# Designing a minibinder for an XRE family transcriptional regulator

Our target is an XRE family transcriptional regulator from Rhodospirillales, or possibly a single domain of it. The site we will look at is mostly helical, and it mixes methionines, alanines, a leucine and a tryptophan with several charged residues.

Here is the target sequence: MILQSAYGILSHVGVCNTKAQFSRDWLGASPSYFTSMEARQRQPNMMVLMGLAARLELLVDRLAGDPRYQDQRGLLERLLGDLWDDMRARALAAAPKCRAAGLCQ

And here is the starting minibinder, 72 residues long: MSEEEKITEEDLRELIEVIEFVLKHRHKIKNPRFIRRIIEVGELMRERAAERGIDSEILEELKKLLEALKKQ

The two are predicted to dock like this:
Amino acid sequence: MILQSAYGILSHVGVCNTKAQFSRDWLGASPSYFTSMEARQRQPNMMVLMGLAARLELLVDRLAGDPRYQDQRGLLERLLGDLWDDMRARALAAAPKCRAAGLCQ
Amino acid sequence: MSEEEKITEEDLRELIEVIEFVLKHRHKIKNPRFIRRIIEVGELMRERAAERGIDSEILEELKKLLEALKKQ
């Protein structure tokens, strides 16, 4: 699950120490949000993912040029690519295709 | 059989909040790829919401914010 990957990287960097902190500070949600999603194996909505992506971009920029975090920065950039691919796929899949004349009718 | 998640007015209000957050921190964001990605997904979501007939006031606000991102 992409949230578990984000939590693991953030914990490894040392900016997030608990799942409750991850939920509040990185997902913008209630403290139990992440553990609830894990327990129910639910996928987060796009807005949670987009907010996470924005916060991760800020972190990547803060870590830029610090050789101590070069590997973690690479993992974060990979994760961001996966987040955007997921969000793009969801946006493309969500709506009916009525633009082709008469084919939806 | 799970229901497909559909774009709602609440989703668009949350998207607006995310874009406002990005604009507030725009000077800290050095990766132009991130801005392009937000614009791309945001435009897709606005188009899908318009197809569902979501309120035009929210769509106009989203459009204005996306244009502000493009100027940055």

Every structure and outcome we discuss is predicted, and none comes from a binding measurement. The starting design cannot be placed on the target with confidence. Each trial mutates the best design so far, which we call the parent, and is compared with it.

## Trial 1: L44W, E47Y and R48T

We begin with L44W, E47Y and R48T in the binder's second helix, and the prediction is essentially unchanged. Neither version settles into a reliable position, so we have no contacts to interpret. The starting design remains the parent.

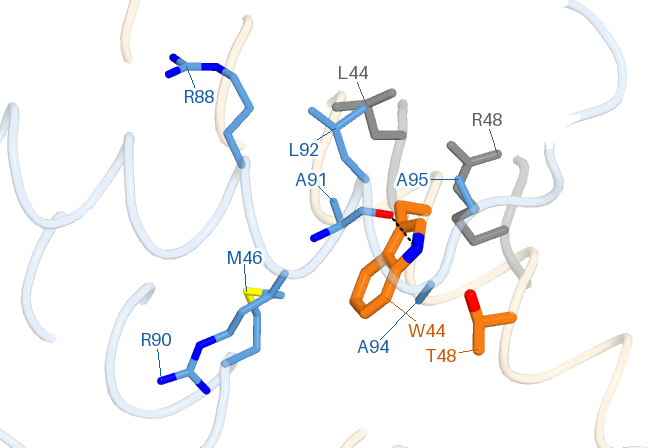
L44W and R48T, with old side chains in gray, new ones in orange, and target residues including M46, A91 and A94 in blue. The close-ups each come from a single predicted structure, whose polar contacts are dashed; the text follows the consensus of the predictions, so the two can differ.

## Trial 2: P32E and V41M

P32E and V41M, also in the second helix, bring a large predicted gain. The binder now has a defined position, with its M41 nestled among target M46, M50, W84, M87 and A91. A long, flexible, nonpolar side chain plausibly suits that hydrophobic cluster. Binder E32 makes no lasting contact, although removing a proline may affect the helix. We cannot divide the credit, and both mutations carry forward.

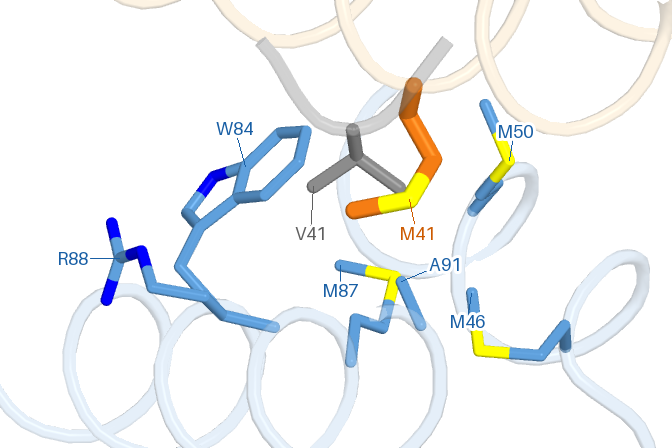
V41M with target M46, M50, W84, M87 and A91.

## Trial 3: S2N, D11E and M45L

With S2N, D11E and M45L, the design outperforms its parent in silico. Binder position 2, in a loop, stays free of the target. Positions 11 and 45, one on each helix, rest against target M47 before and after. They may fit that methionine better now, but the contacts show no clear cause. We keep all three.

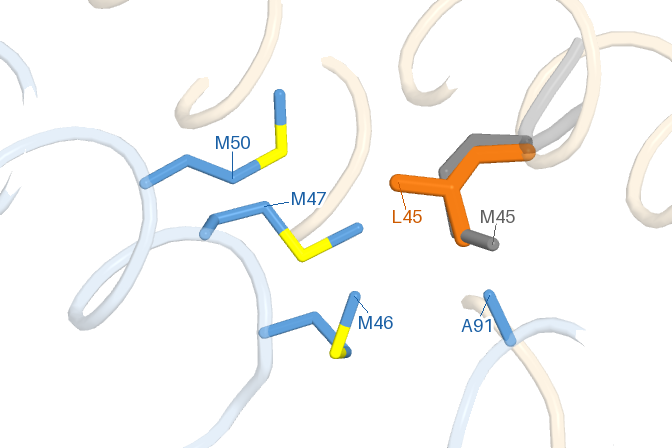
M45L with target M46, M47, M50 and A91.

## Trial 4: E14L, I38H and L44I

E14L, I38H and L44I produce a large predicted loss, and the binder's placement becomes uncertain. In the parent, E14 on the first helix hydrogen-bonds to target N45 and touches M47. On the second, I38 meets target W84 and L44 grazes target A91. Leucine cannot make that hydrogen bond, and histidine brings polarity to a nonpolar contact, so either could contribute. The parent stays.

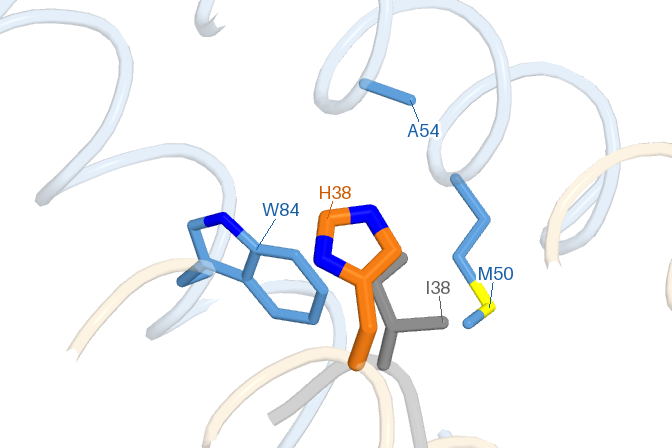
I38H with target M50, A54 and W84.

## Trial 5: V22I, I29W and L44V

The combination of V22I, I29W and L44V is expected to reduce affinity sharply, and it is set aside. In the parent, loop residue I29 leans on target L58, while V22 and L44 only brush target A54 and A91, respectively. The mutant has no dependable placement. Tryptophan may be too bulky for the loop, though this trial does not isolate it.

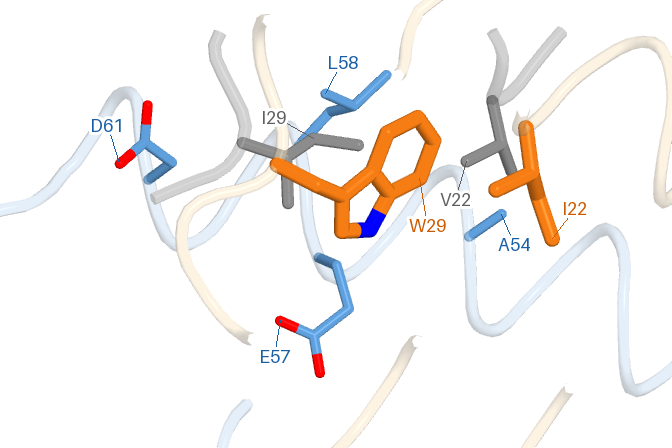
I29W and V22I with target A54, E57, L58 and D61.

## Trial 6: E5L and F34M

Next come E5L and F34M, which underperform badly in silico. Binder F34, on the second helix, spans target A53, A54, E57 and W84, whereas methionine reaches only A54 and E57. The binder also loses E14's hydrogen bond to target N45 and N31's contact with target E57. New interactions do not compensate, among them binder L5 against target M46 and A94, and a salt bridge from binder E40 to target R88. Neither mutation is kept.

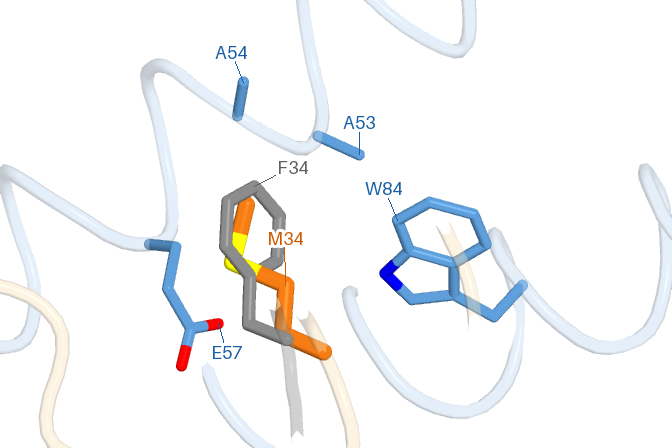
F34M with target A53, A54, E57 and W84.

## Trial 7: E4Q and H25R

For E4Q with H25R, we see a predicted loss. Binder loop position 4 has no stable partner either way, and position 25, on the first helix, retains its contact with target L58. A charged arginine may be a poorer neighbor for leucine, but the contacts leave the result unexplained. We stay with the parent.

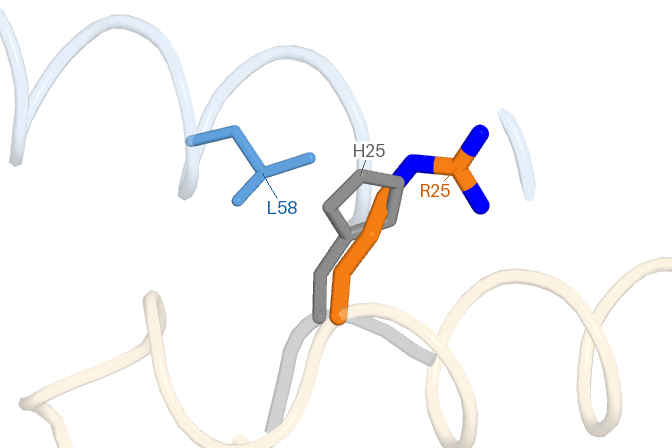
H25R with target L58.

## Trial 8: E5I

E5I alone is expected to reduce affinity, so it is dropped. This binder loop position, previously unengaged, now touches target A94, while binder R48 loses its hydrogen bond to the backbone of target A91. The new nonpolar contact may disturb its surroundings more than it helps.

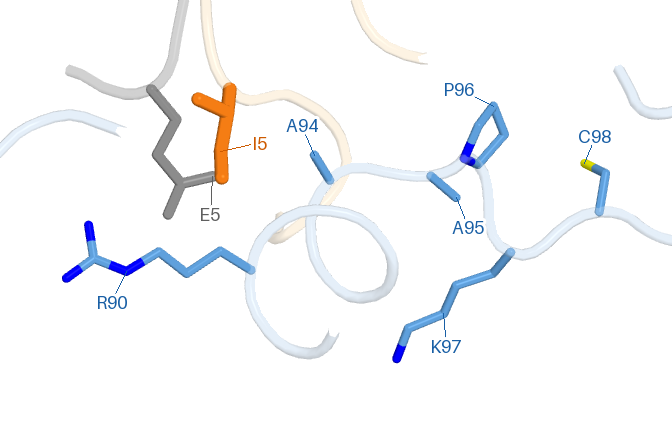
E5I with target residues including R90, A94 and A95.

## Trial 9: E14Q

The single mutation E14Q gives a predicted gain and joins the parent. Like the glutamate it replaces on the first helix, glutamine hydrogen-bonds to target N45 and lies against M47. Since the partners are the same, we might infer that this spot prefers a neutral amide, which is less costly to shield from water than a charge.

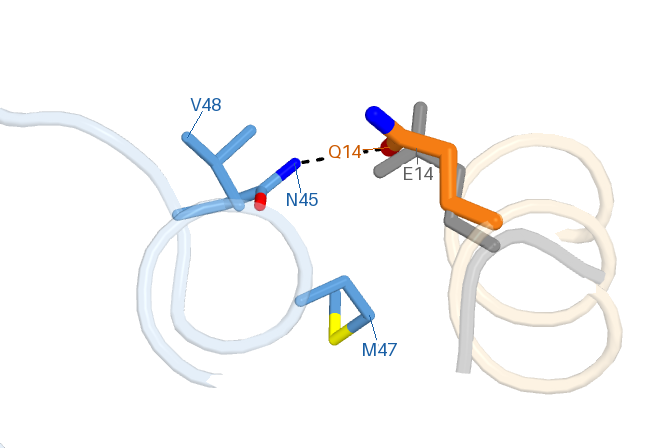
E14Q with target N45, M47 and V48.

## Trial 10: F21R

F21R leads to a large predicted loss. From the binder's first helix, the phenylalanine covers target A54, R55 and L58, while arginine holds on to none of them. The binder shifts, and although its M41 picks up target W84 and R88, its Q14, V18 and K28 lose target N45, M50 and L58, respectively. Replacing a nonpolar ring with a positive charge beside target R55 is a likely cause. The parent keeps F21.

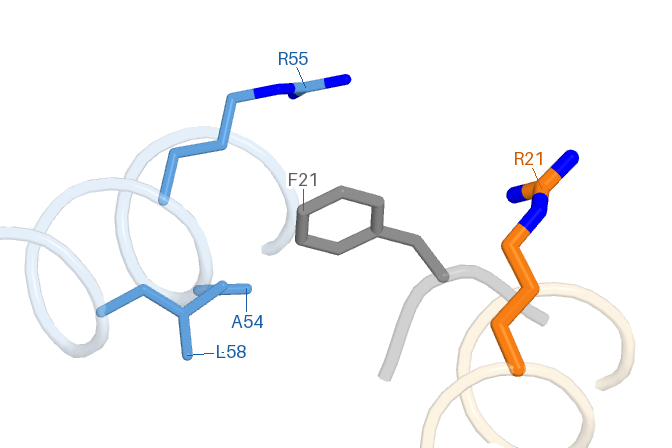
F21R with target A54, R55 and L58.

## Trial 11: I7V and H25R

Pairing I7V with H25R makes the design underperform by a wide margin in silico. Binder V7, in a loop, skims target M47, and binder R25 still meets target L58. However, binder L15 and K28 lose their respective contacts with those same two residues. H25R has now appeared in two losses, which casts suspicion on it, though neither tests it alone. The parent is unchanged.

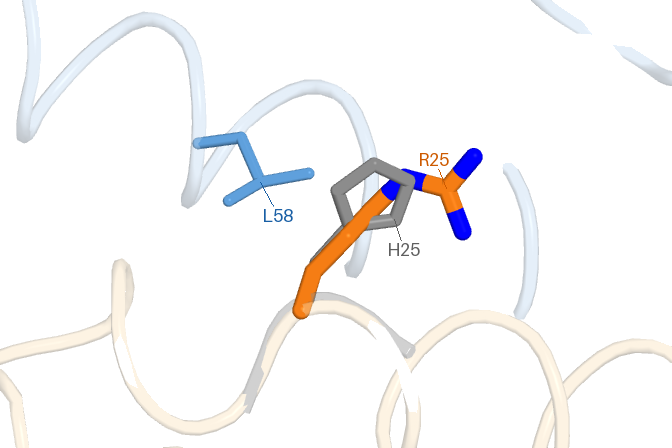
H25R beside target L58.

## Trial 12: K30R, F34A and I38L

K30R, F34A and I38L are expected to reduce affinity greatly, and none is retained. Binder A34 keeps only target E57 from the ring's former partners, and binder L38 holds target W84 but lets go of M50. The binder moves, gaining a backbone hydrogen bond from loop residue R30 to target D61 but losing the bond from Q14 to target N45. The second helix probably fills this surface less well.

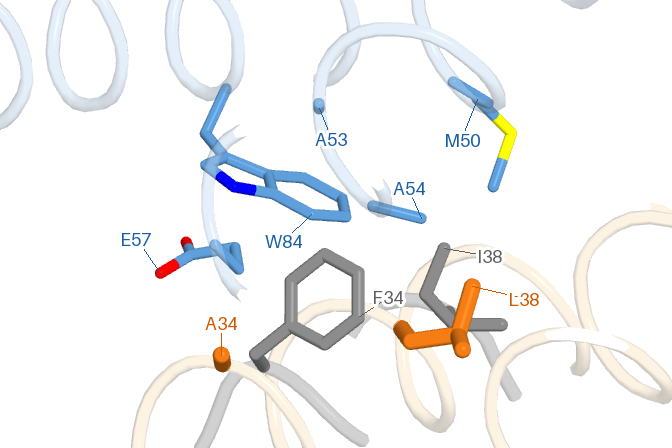
F34A and I38L with target M50, A53, A54, E57 and W84.

## Trial 13: E11Q and R37K

E11Q and R37K result in a predicted loss. Binder position 11 still touches target M47, and position 37, on the second helix, still touches target W84. The lysine's positive charge sits near target R88, so repulsion is possible, but we cannot separate that from the charge removed at position 11. Added contacts from binder M41 and L45 do not rescue the pair, and the parent stands.

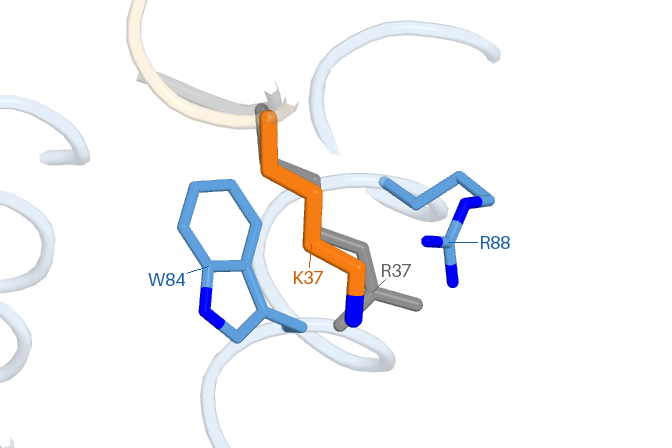
R37K with target W84 and R88.

## Trial 14: I29L and I54G

Two loop mutations, I29L and I54G, are expected to enhance affinity, and both carry forward. Binder L29 keeps target L58 and also reaches E57, while neighboring binder K30 settles against target D61. Leucine's different branching may let this loop sit closer. Binder position 54 engages no target residue, though glycine could help indirectly through its backbone freedom.

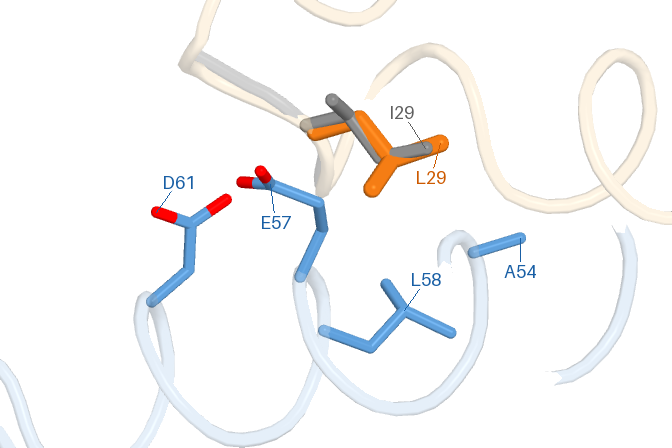
I29L with target A54, E57, L58 and D61.

## Trial 15: E5A, L44F and R48S

With E5A, L44F and R48S, the design performs about as well as its parent in silico and does not replace it. Binder position 5 gives up a faint contact with target A94. Binder S48 loses both the arginine's contact with A94 and its hydrogen bond to the backbone of target A91. Meanwhile, binder F44 sits more firmly on A91 than leucine does, so the effects may cancel.

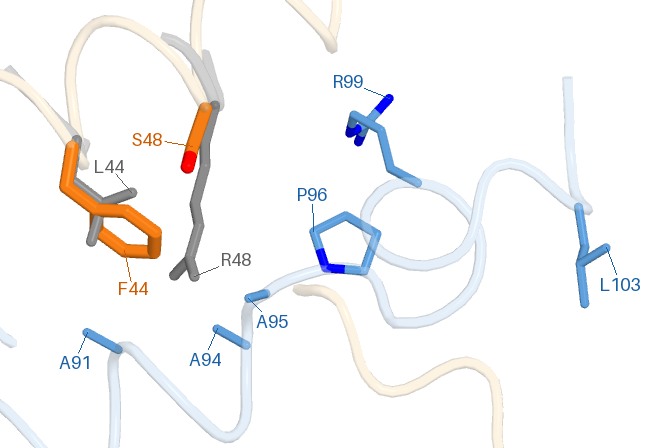
L44F and R48S with target residues including A91, A94 and A95.

## Trial 16: N31Q, F34L and E40L

A large predicted loss follows from N31Q, F34L and E40L. In the binder's loop, Q31 touches target E57 but lacks the asparagine's hydrogen bond, perhaps because it is too long. Binder L34 no longer reaches target A53, and binder R48 loses its bond to target A91. Binder position 40 has no regular partner either way. The blame may be shared, and all three are discarded.

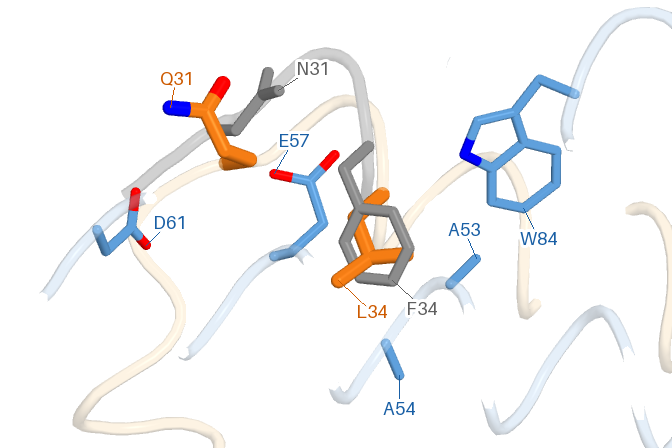
F34L and N31Q with target A53, A54, E57, D61 and W84.

## Trial 17: F34W and E47Q

F34W with E47Q strongly underperforms in silico, leaving the parent in place. Despite its size, binder W34 loses target A53 and W84. Nearby, binder K28 loses target L58, and binder L29 and N31 lose their contact and hydrogen bond, respectively, with target E57. Binder position 47 stays off the interface, which suggests that the larger ring fits poorly and unsettles the loop.

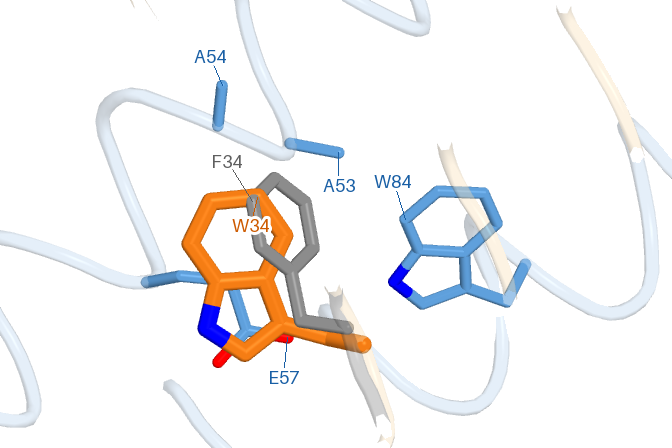
F34W with target A53, A54, E57 and W84.

## The resulting design

The best design overall comes from trial 14 and represents a large predicted gain over the start, with a confidently modelled interface. It carries S2N, D11E, E14Q, I29L, P32E, V41M, M45L and I54G.

Here is its sequence: MNEEEKITEEELRQLIEVIEFVLKHRHKLKNERFIRRIIEMGELLRERAAERGGDSEILEELKKLLEALKKQ

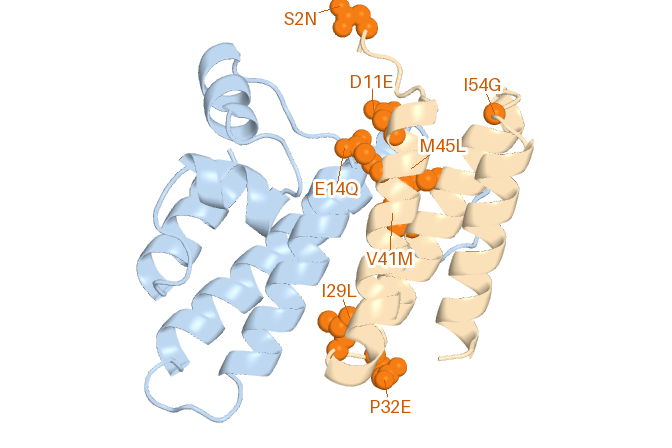
The whole final complex, with the target in pale blue, the binder in pale orange, and side chains that differ from the start as orange spheres.

## What this target wants from a binder

The predictions favor a closely fitted nonpolar face built from two helices. On the second helix, that means methionine at binder position 41, among target M46, M50, M87 and A91, and isoleucine at 38, against target M50 and W84. Phenylalanine at 34 bridges target A53, A54, E57 and W84. On the first helix, it means phenylalanine at 21, over target A54, R55 and L58. Binder E11, L15 and V18 cover the target's M47 to G51 stretch, and binder H25 and K28 meet target L58.

Around that face, the predictions favor neutral hydrogen-bonding side chains: binder Q14 for target N45, and binder N31 for target E57. Leucine at binder position 29 appears to suit the loop, where the K30 backbone bonds to target D61. Binder R37 rests on target W84 despite the nearby positive R88. Binder R48 bonds to the backbone of target A91, though it may be replaceable alongside other changes.

As for what to avoid, the clearest predicted penalties are for arginine at binder position 21 and, less severely, isoleucine at 5, each tested alone. Designs with methionine, alanine, leucine or tryptophan at 34, histidine or leucine at 38, or arginine at 25 all underperform in silico too, although always with other mutations present. Overall, the predictions favor preserving both phenylalanines and the surrounding hydrogen bonds over simply adding bulk or nonpolar contact at the edges.